Interviewer: The target is a lipocalin-like domain-containing protein from Azospirillum: MPLRQEMETDRFEATAEDGSTHAVVETTSFIQMVTFRGPAGWVPESKSYRLDGGEPVEPTPDGGFRIAASGLSLRRIG

The starting nanobody is: EVQLVESGGGLVQPGGSLTLSCAASGFTFSSYGMAWYRQAPGKKRELVAGINPDGGTYYMDSVKGRFTISRDNAKNSVYLQMNSLRAEDTAVYYCAAWTTPYRFSFYWGQGTLVTVSS

Predicted structure:
Amino acid sequence: MPLRQEMETDRFEATAEDGSTHAVVETTSFIQMVTFRGPAGWVPESKSYRLDGGEPVEPTPDGGFRIAASGLSLRRIG
Amino acid sequence: EVQLVESGGGLVQPGGSLTLSCAASGFTFSSYGMAWYRQAPGKKRELVAGINPDGGTYYMDSVKGRFTISRDNAKNSVYLQMNSLRAEDTAVYYCAAWTTPYRFSFYWGQGTLVTVSS
């Protein structure tokens, strides 16, 4: 049974389309890999995003982000 | 510039086989973990298989025994051998690379379509 761990893997600022600035936190879920000799490192399974205040954020296909509840678009700064 | 280029996708009958390839450039390939993900229409992207530089592997339960991930560091390439294909394996398959364990960039390829259909 593979172990899973979650960790913050990135944190960045983003500008919303209304001009406001938000801190976005990326969390990655990892799954443990194995060999015949036992456990051997981790592979990323999935990523999730949220504002620093906890609101869910979704990545968009164009490389941007969107606040899930409001639909407000975000662009990463720098 | 990091590039990951998938190839080998196509239309195949149930029970058939395909080999996907991913050619990597722009980073020290032998130091990176590599993985294949897939996304079927209307479904979430899911991890299919992963391999680290030290030989550790992971396979999702539904592909164990049918799919094999491998890497060739001399060719900067990772492969996915897919045997006994089923309709449920239909998806766009994406190659990905990451450095472990704490600070990493996660890079994606453009995807290669696999369609399993009569």

Designer: Every structure and every effect on binding here is a model's prediction, with nothing measured in an assay.

Interviewer: Numbering sequentially along each chain, the first design puts isoleucine in place of Gly56 in the binder's CDR2 and histidine in place of Phe106 in CDR3. How does it fare?

Designer: It outperforms the start in silico and becomes the working design. Gly56 only grazes the target, whereas isoleucine rests against its Met33, Thr35 and Ala40. Histidine keeps phenylalanine's contacts with target Pro44 and Lys47 and adds a hydrogen bond to that lysine. Binder Pro101 also gains contact with target Trp42. Either substitution, or both, could account for the gain.

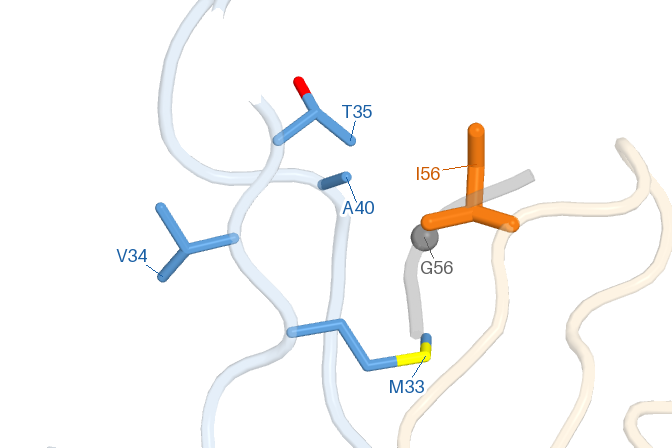
Isoleucine in place of Gly56, with the old residue gray, the new one orange, and target Met33, Val34, Thr35 and Ala40 blue. In every panel, a dashed line is a polar contact in that particular model; the text counts only contacts that most of the models share.

Interviewer: What about tyrosine in place of Phe104, in CDR3?

Designer: It ties with the working design in silico, so phenylalanine stays. Both rings lie against target Thr9 and Phe30. Tyrosine exchanges packing against target Pro44 and Lys47 for a hydrogen bond to the lysine, apparently an even trade.

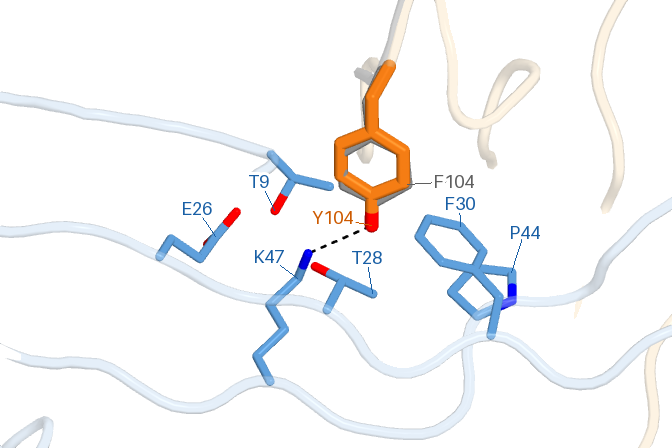
Tyrosine in place of Phe104, near target Thr9, Phe30, Pro44 and Lys47.

Interviewer: And serine in place of Gly33, in CDR1?

Designer: That underperforms in silico. The glycine has no consistent target contact, and the variant cannot be placed reliably, so contacts do not explain the loss.

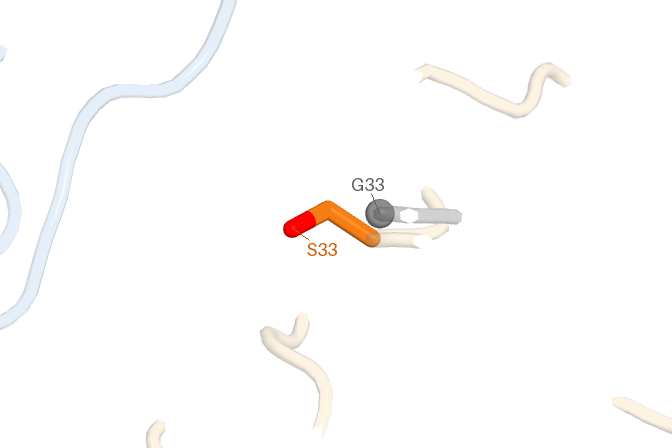
Serine in place of Gly33, with no target residue close enough to draw.

Interviewer: How does glutamine in place of Gly50, in CDR2, do?

Designer: It underperforms the working design in silico by a wide margin. Gly50 just brushes target Val43, and with glutamine no dependable binding arrangement emerges. There may be too little room for a long side chain.

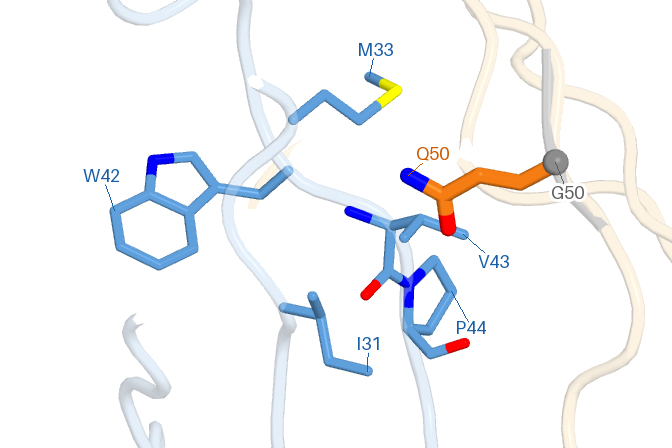
Glutamine in place of Gly50, laid onto the earlier design's pose near target Met33, Trp42 and Val43.

Interviewer: What happens with asparagine in place of the binder's Phe104?

Designer: The design comes out about level in silico and is not adopted. Asparagine gives up the ring's packing and merely skims target Thr9 and Asp10, while binder Pro101 loses target Met7. The ring seems dispensable in this background, though the contacts don't show why.

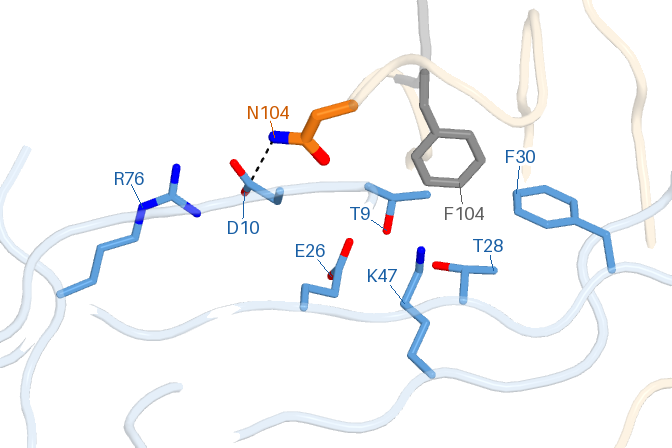
Asparagine in place of Phe104, near target Thr9, Asp10, Phe30 and Lys47.

Interviewer: Suppose CDR2 takes tyrosine in place of Asn52 and methionine in place of Tyr58?

Designer: Together they underperform heavily in silico, leaving the binding geometry uncertain. In the working design, Asn52 touches target Met33 and hydrogen-bonds to the backbone of target Ala40, while Tyr58 covers the target's hydrophobic Ile31, Met33 and Val43. Losing either the compact polar group or the broad ring could be responsible.

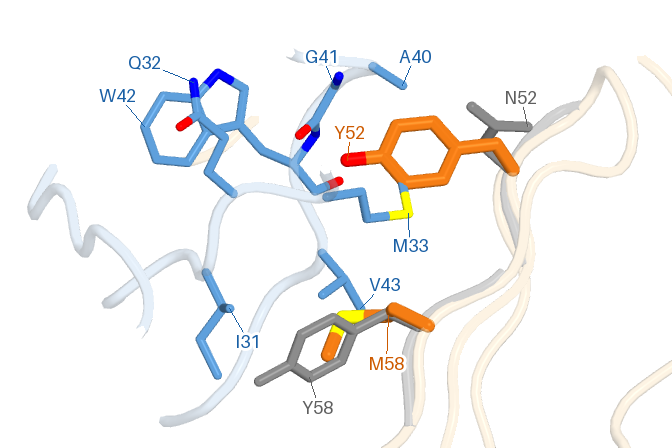
Tyrosine in place of Asn52 and methionine in place of Tyr58, laid onto the earlier design's pose near target Ile31, Met33, Ala40 and Val43.

Interviewer: What does asparagine in place of Ala35, in CDR1, do?

Designer: In silico, it greatly underperforms the working design. Alanine lightly touches target Val43, and the variant has no trustworthy placement. A larger, polar group may fit poorly beside that hydrophobic residue.

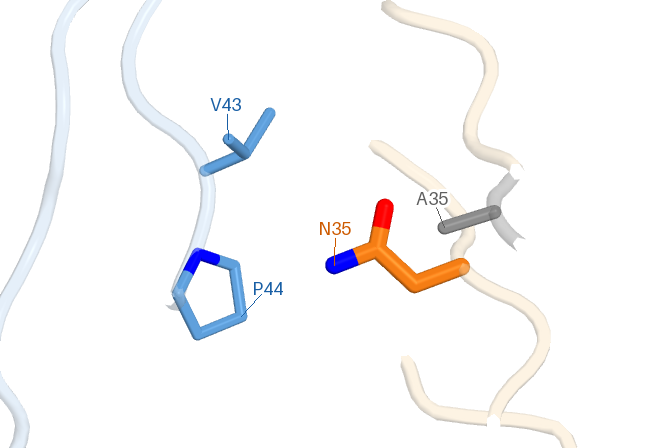
Asparagine in place of Ala35, near target Val43 and Pro44.

Interviewer: And methionine in place of the binder's Ile56?

Designer: This design underperforms in silico. Isoleucine sits against target Met33, Thr35 and Ala40, but the model cannot settle on a pose with methionine. The more flexible chain might hold that patch less well, though this is tentative.

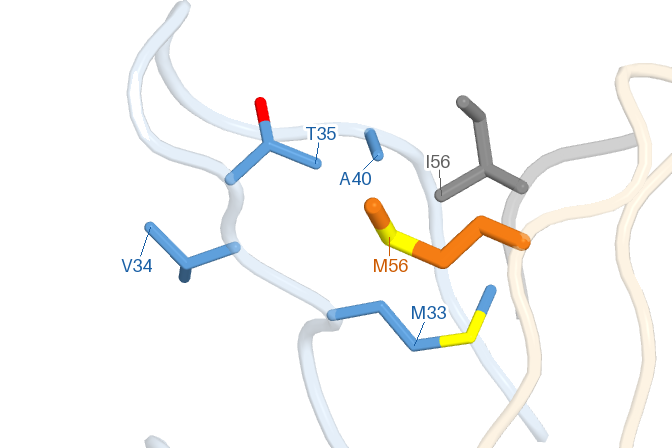
Methionine in place of Ile56, near target Met33, Val34, Thr35 and Ala40.

Interviewer: How about arginine in place of Tyr58 in CDR2, with leucine in place of Trp98 in CDR3?

Designer: The pair underperforms sharply in silico, with no reliable complex predicted. It removes the tyrosine from its hydrophobic patch, along with a tryptophan that lies against target Val43 and Pro44 and hydrogen-bonds to the backbone of target Trp42. A charged chain and a smaller aliphatic one probably replace those rings poorly, but their effects cannot be separated.

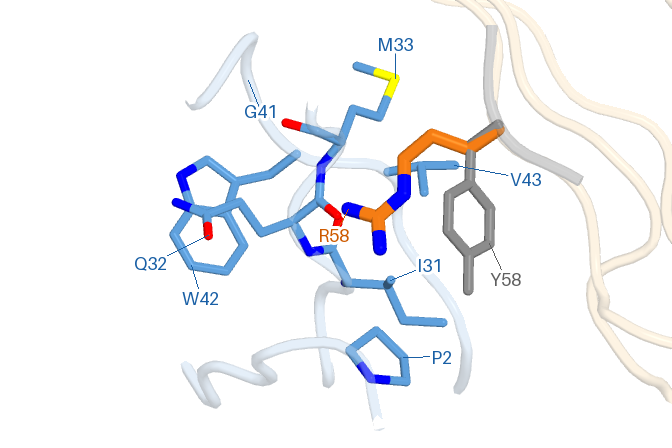
Arginine in place of Tyr58, laid onto the earlier design's pose near target Ile31, Met33 and Val43.

Interviewer: What comes of phenylalanine in place of the binder's Asn52?

Designer: It underperforms by a large margin in silico, and its pose is unresolved. Phenylalanine cannot make asparagine's hydrogen bond to the backbone of target Ala40, and may crowd the site. Both designs with a ring here fare poorly, suggesting a preference for something small and polar.

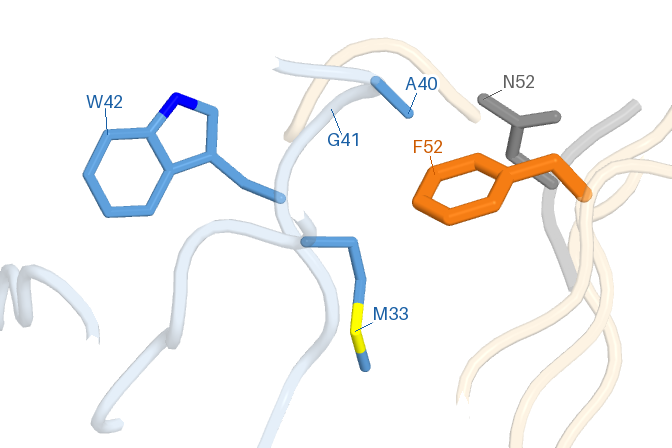
Phenylalanine in place of Asn52, near target Met33, Ala40, Gly41 and Trp42.

Interviewer: What if the binder has methionine in place of Ile56 together with aspartate in place of His106?

Designer: That roughly matches the working design in silico, and neither substitution is kept. Methionine now reaches the same three target residues as isoleucine, so it can fit here. Aspartate trades histidine's packing and hydrogen bond for a salt bridge with target Lys47. Since methionine alone underperforms, the charge pairing may be compensating.

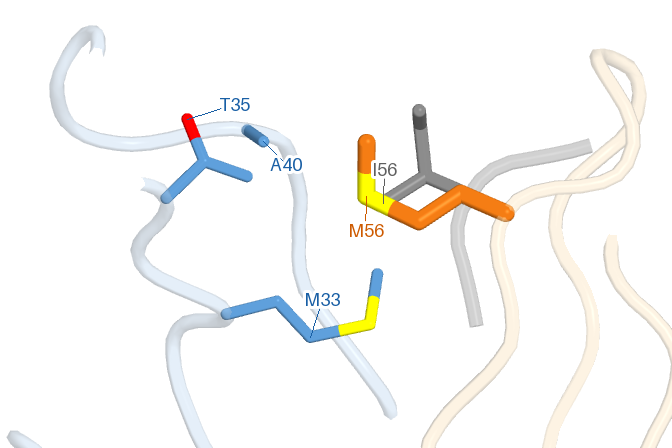
Methionine in place of Ile56, near target Met33, Thr35 and Ala40.

Interviewer: And phenylalanine in place of Thr100, in CDR3?

Designer: It outperforms the working design in silico and is carried forward. Threonine makes no lasting contact, while the ring nestles against target Met7, Phe30 and Trp42. Binder Pro101 loses those same three contacts, so the inference is that a large aromatic covers this hydrophobic patch better than proline does.

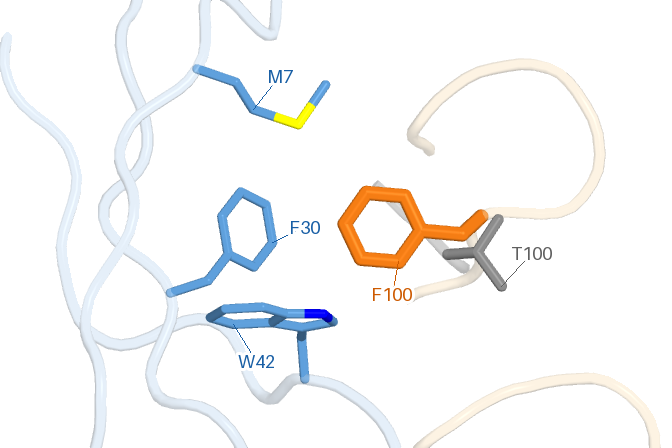
Phenylalanine in place of Thr100, near target Met7, Phe30 and Trp42.

Interviewer: How does isoleucine in place of the binder's Gly50 compare?

Designer: It underperforms severely in silico. Glycine's light touch on target Val43 gives way to a complex the model cannot place with confidence. Polar glutamine and hydrophobic isoleucine fare alike, which points to limited space or a need for glycine's backbone freedom.

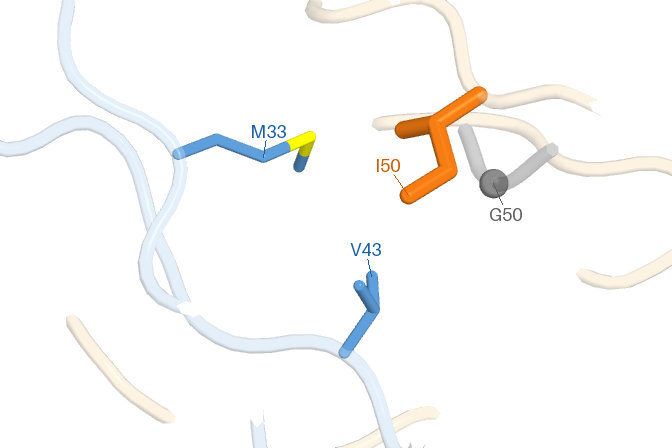
Isoleucine in place of Gly50, near target Met33 and Val43.

Interviewer: What about proline in place of Tyr102, in CDR3?

Designer: This one strongly outperforms in silico and becomes the working design. Neither residue holds a contact with the target, so the effect appears indirect. Binder Pro101 regains target Met7 and Phe30, and binder Phe104 picks up target Lys47, while binder Tyr37 and Phe104 stop packing against target Pro44. Proline restricts the backbone and may hold the loop in a favorable shape.

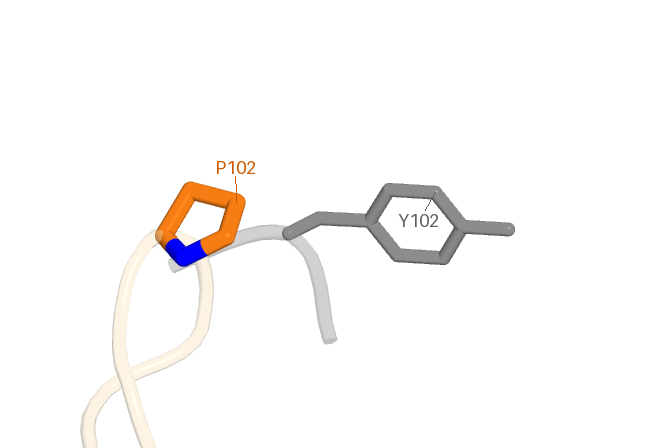
Proline in place of Tyr102, with no target residue close enough to draw.

Interviewer: And glutamine in place of the binder's Phe104?

Designer: The design underperforms in silico. Phenylalanine contacts target Thr9, Phe30 and Lys47, whereas glutamine scarcely reaches Thr9. Binder Pro102 takes over target Met7 and Phe30 from Pro101 and also meets Thr9. Asparagine is tolerated in the earlier background, so the ring may matter more in the altered loop.

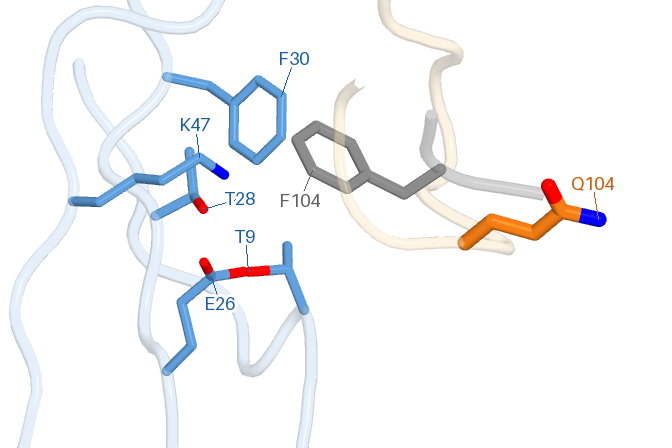
Glutamine in place of Phe104, near target Thr9, Phe30 and Lys47.

Interviewer: How does the binder do with leucine in place of Ile56 and leucine in place of Phe104?

Designer: It substantially underperforms the working design in silico. Leu56 keeps target Ala40 but trades Thr35 for Met33. Leu104 rests against target Thr9 and Thr28 and forms a backbone-to-backbone hydrogen bond with Thr9, yet loses Phe30 and Lys47. Binder Pro101 also loses target Met7 and Phe30. The lost packing may explain the large drop, though neither substitution can be singled out.

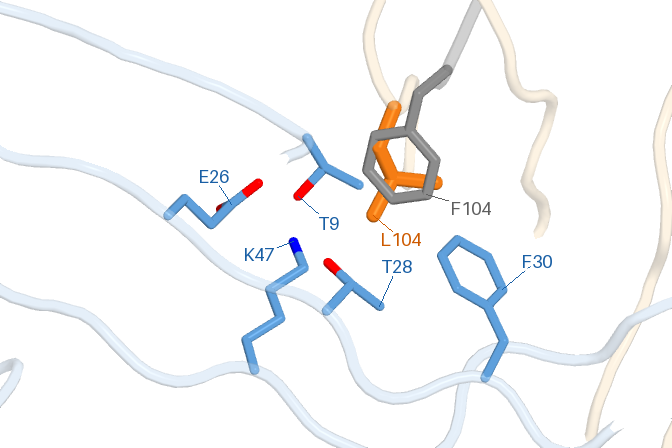
Leucine in place of Phe104, near target Thr9, Thr28, Phe30 and Lys47.

Interviewer: Which design is best overall?

Designer: The one carrying Ile56, Phe100, Pro102 and His106. It far outperforms the start in silico, and its predicted interface is moderately confident. Its sequence is: EVQLVESGGGLVQPGGSLTLSCAASGFTFSSYGMAWYRQAPGKKRELVAGINPDGITYYMDSVKGRFTISRDNAKNSVYLQMNSLRAEDTAVYYCAAWTFPPRFSHYWGQGTLVTVSS

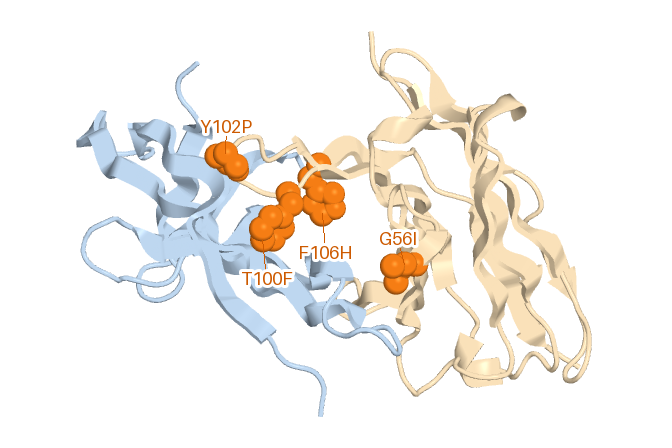
The whole final complex, with the target pale blue, the binder pale orange, and side chains that differ from the start as orange spheres.

Interviewer: What does this target want from a binder?

Designer: The predictions favor hydrophobic coverage of its strands, with a few well-placed hydrogen bonds. In CDR3, that means aromatic Phe100 on target Met7, Phe30 and Trp42, assisted by Pro101, with Pro102 probably shaping the loop. Binder Trp98 covers target Val43 and Pro44, and in this loop Phe104 is favored against target Thr9, Phe30 and Lys47. Binder position 106 seems to suit a polar partner for that lysine, such as histidine.

In CDR2, they favor compact Asn52 bonding to the backbone of target Ala40, branched Ile56 against target Thr35 and Ala40, and the Tyr58 ring over target Pro2, Ile31, Met33 and Val43. From the framework, Tyr37 bonds to the backbone of target Pro44 and Leu47 meets target Val43 and Glu45, though no substitution tests either.

They disfavor enlarging the binder's Gly33, Ala35 or Gly50, putting a ring at its position 52, or giving up its aromatics at 58 and 98 together. An added hydrogen bond that costs packing brings no predicted gain in these designs.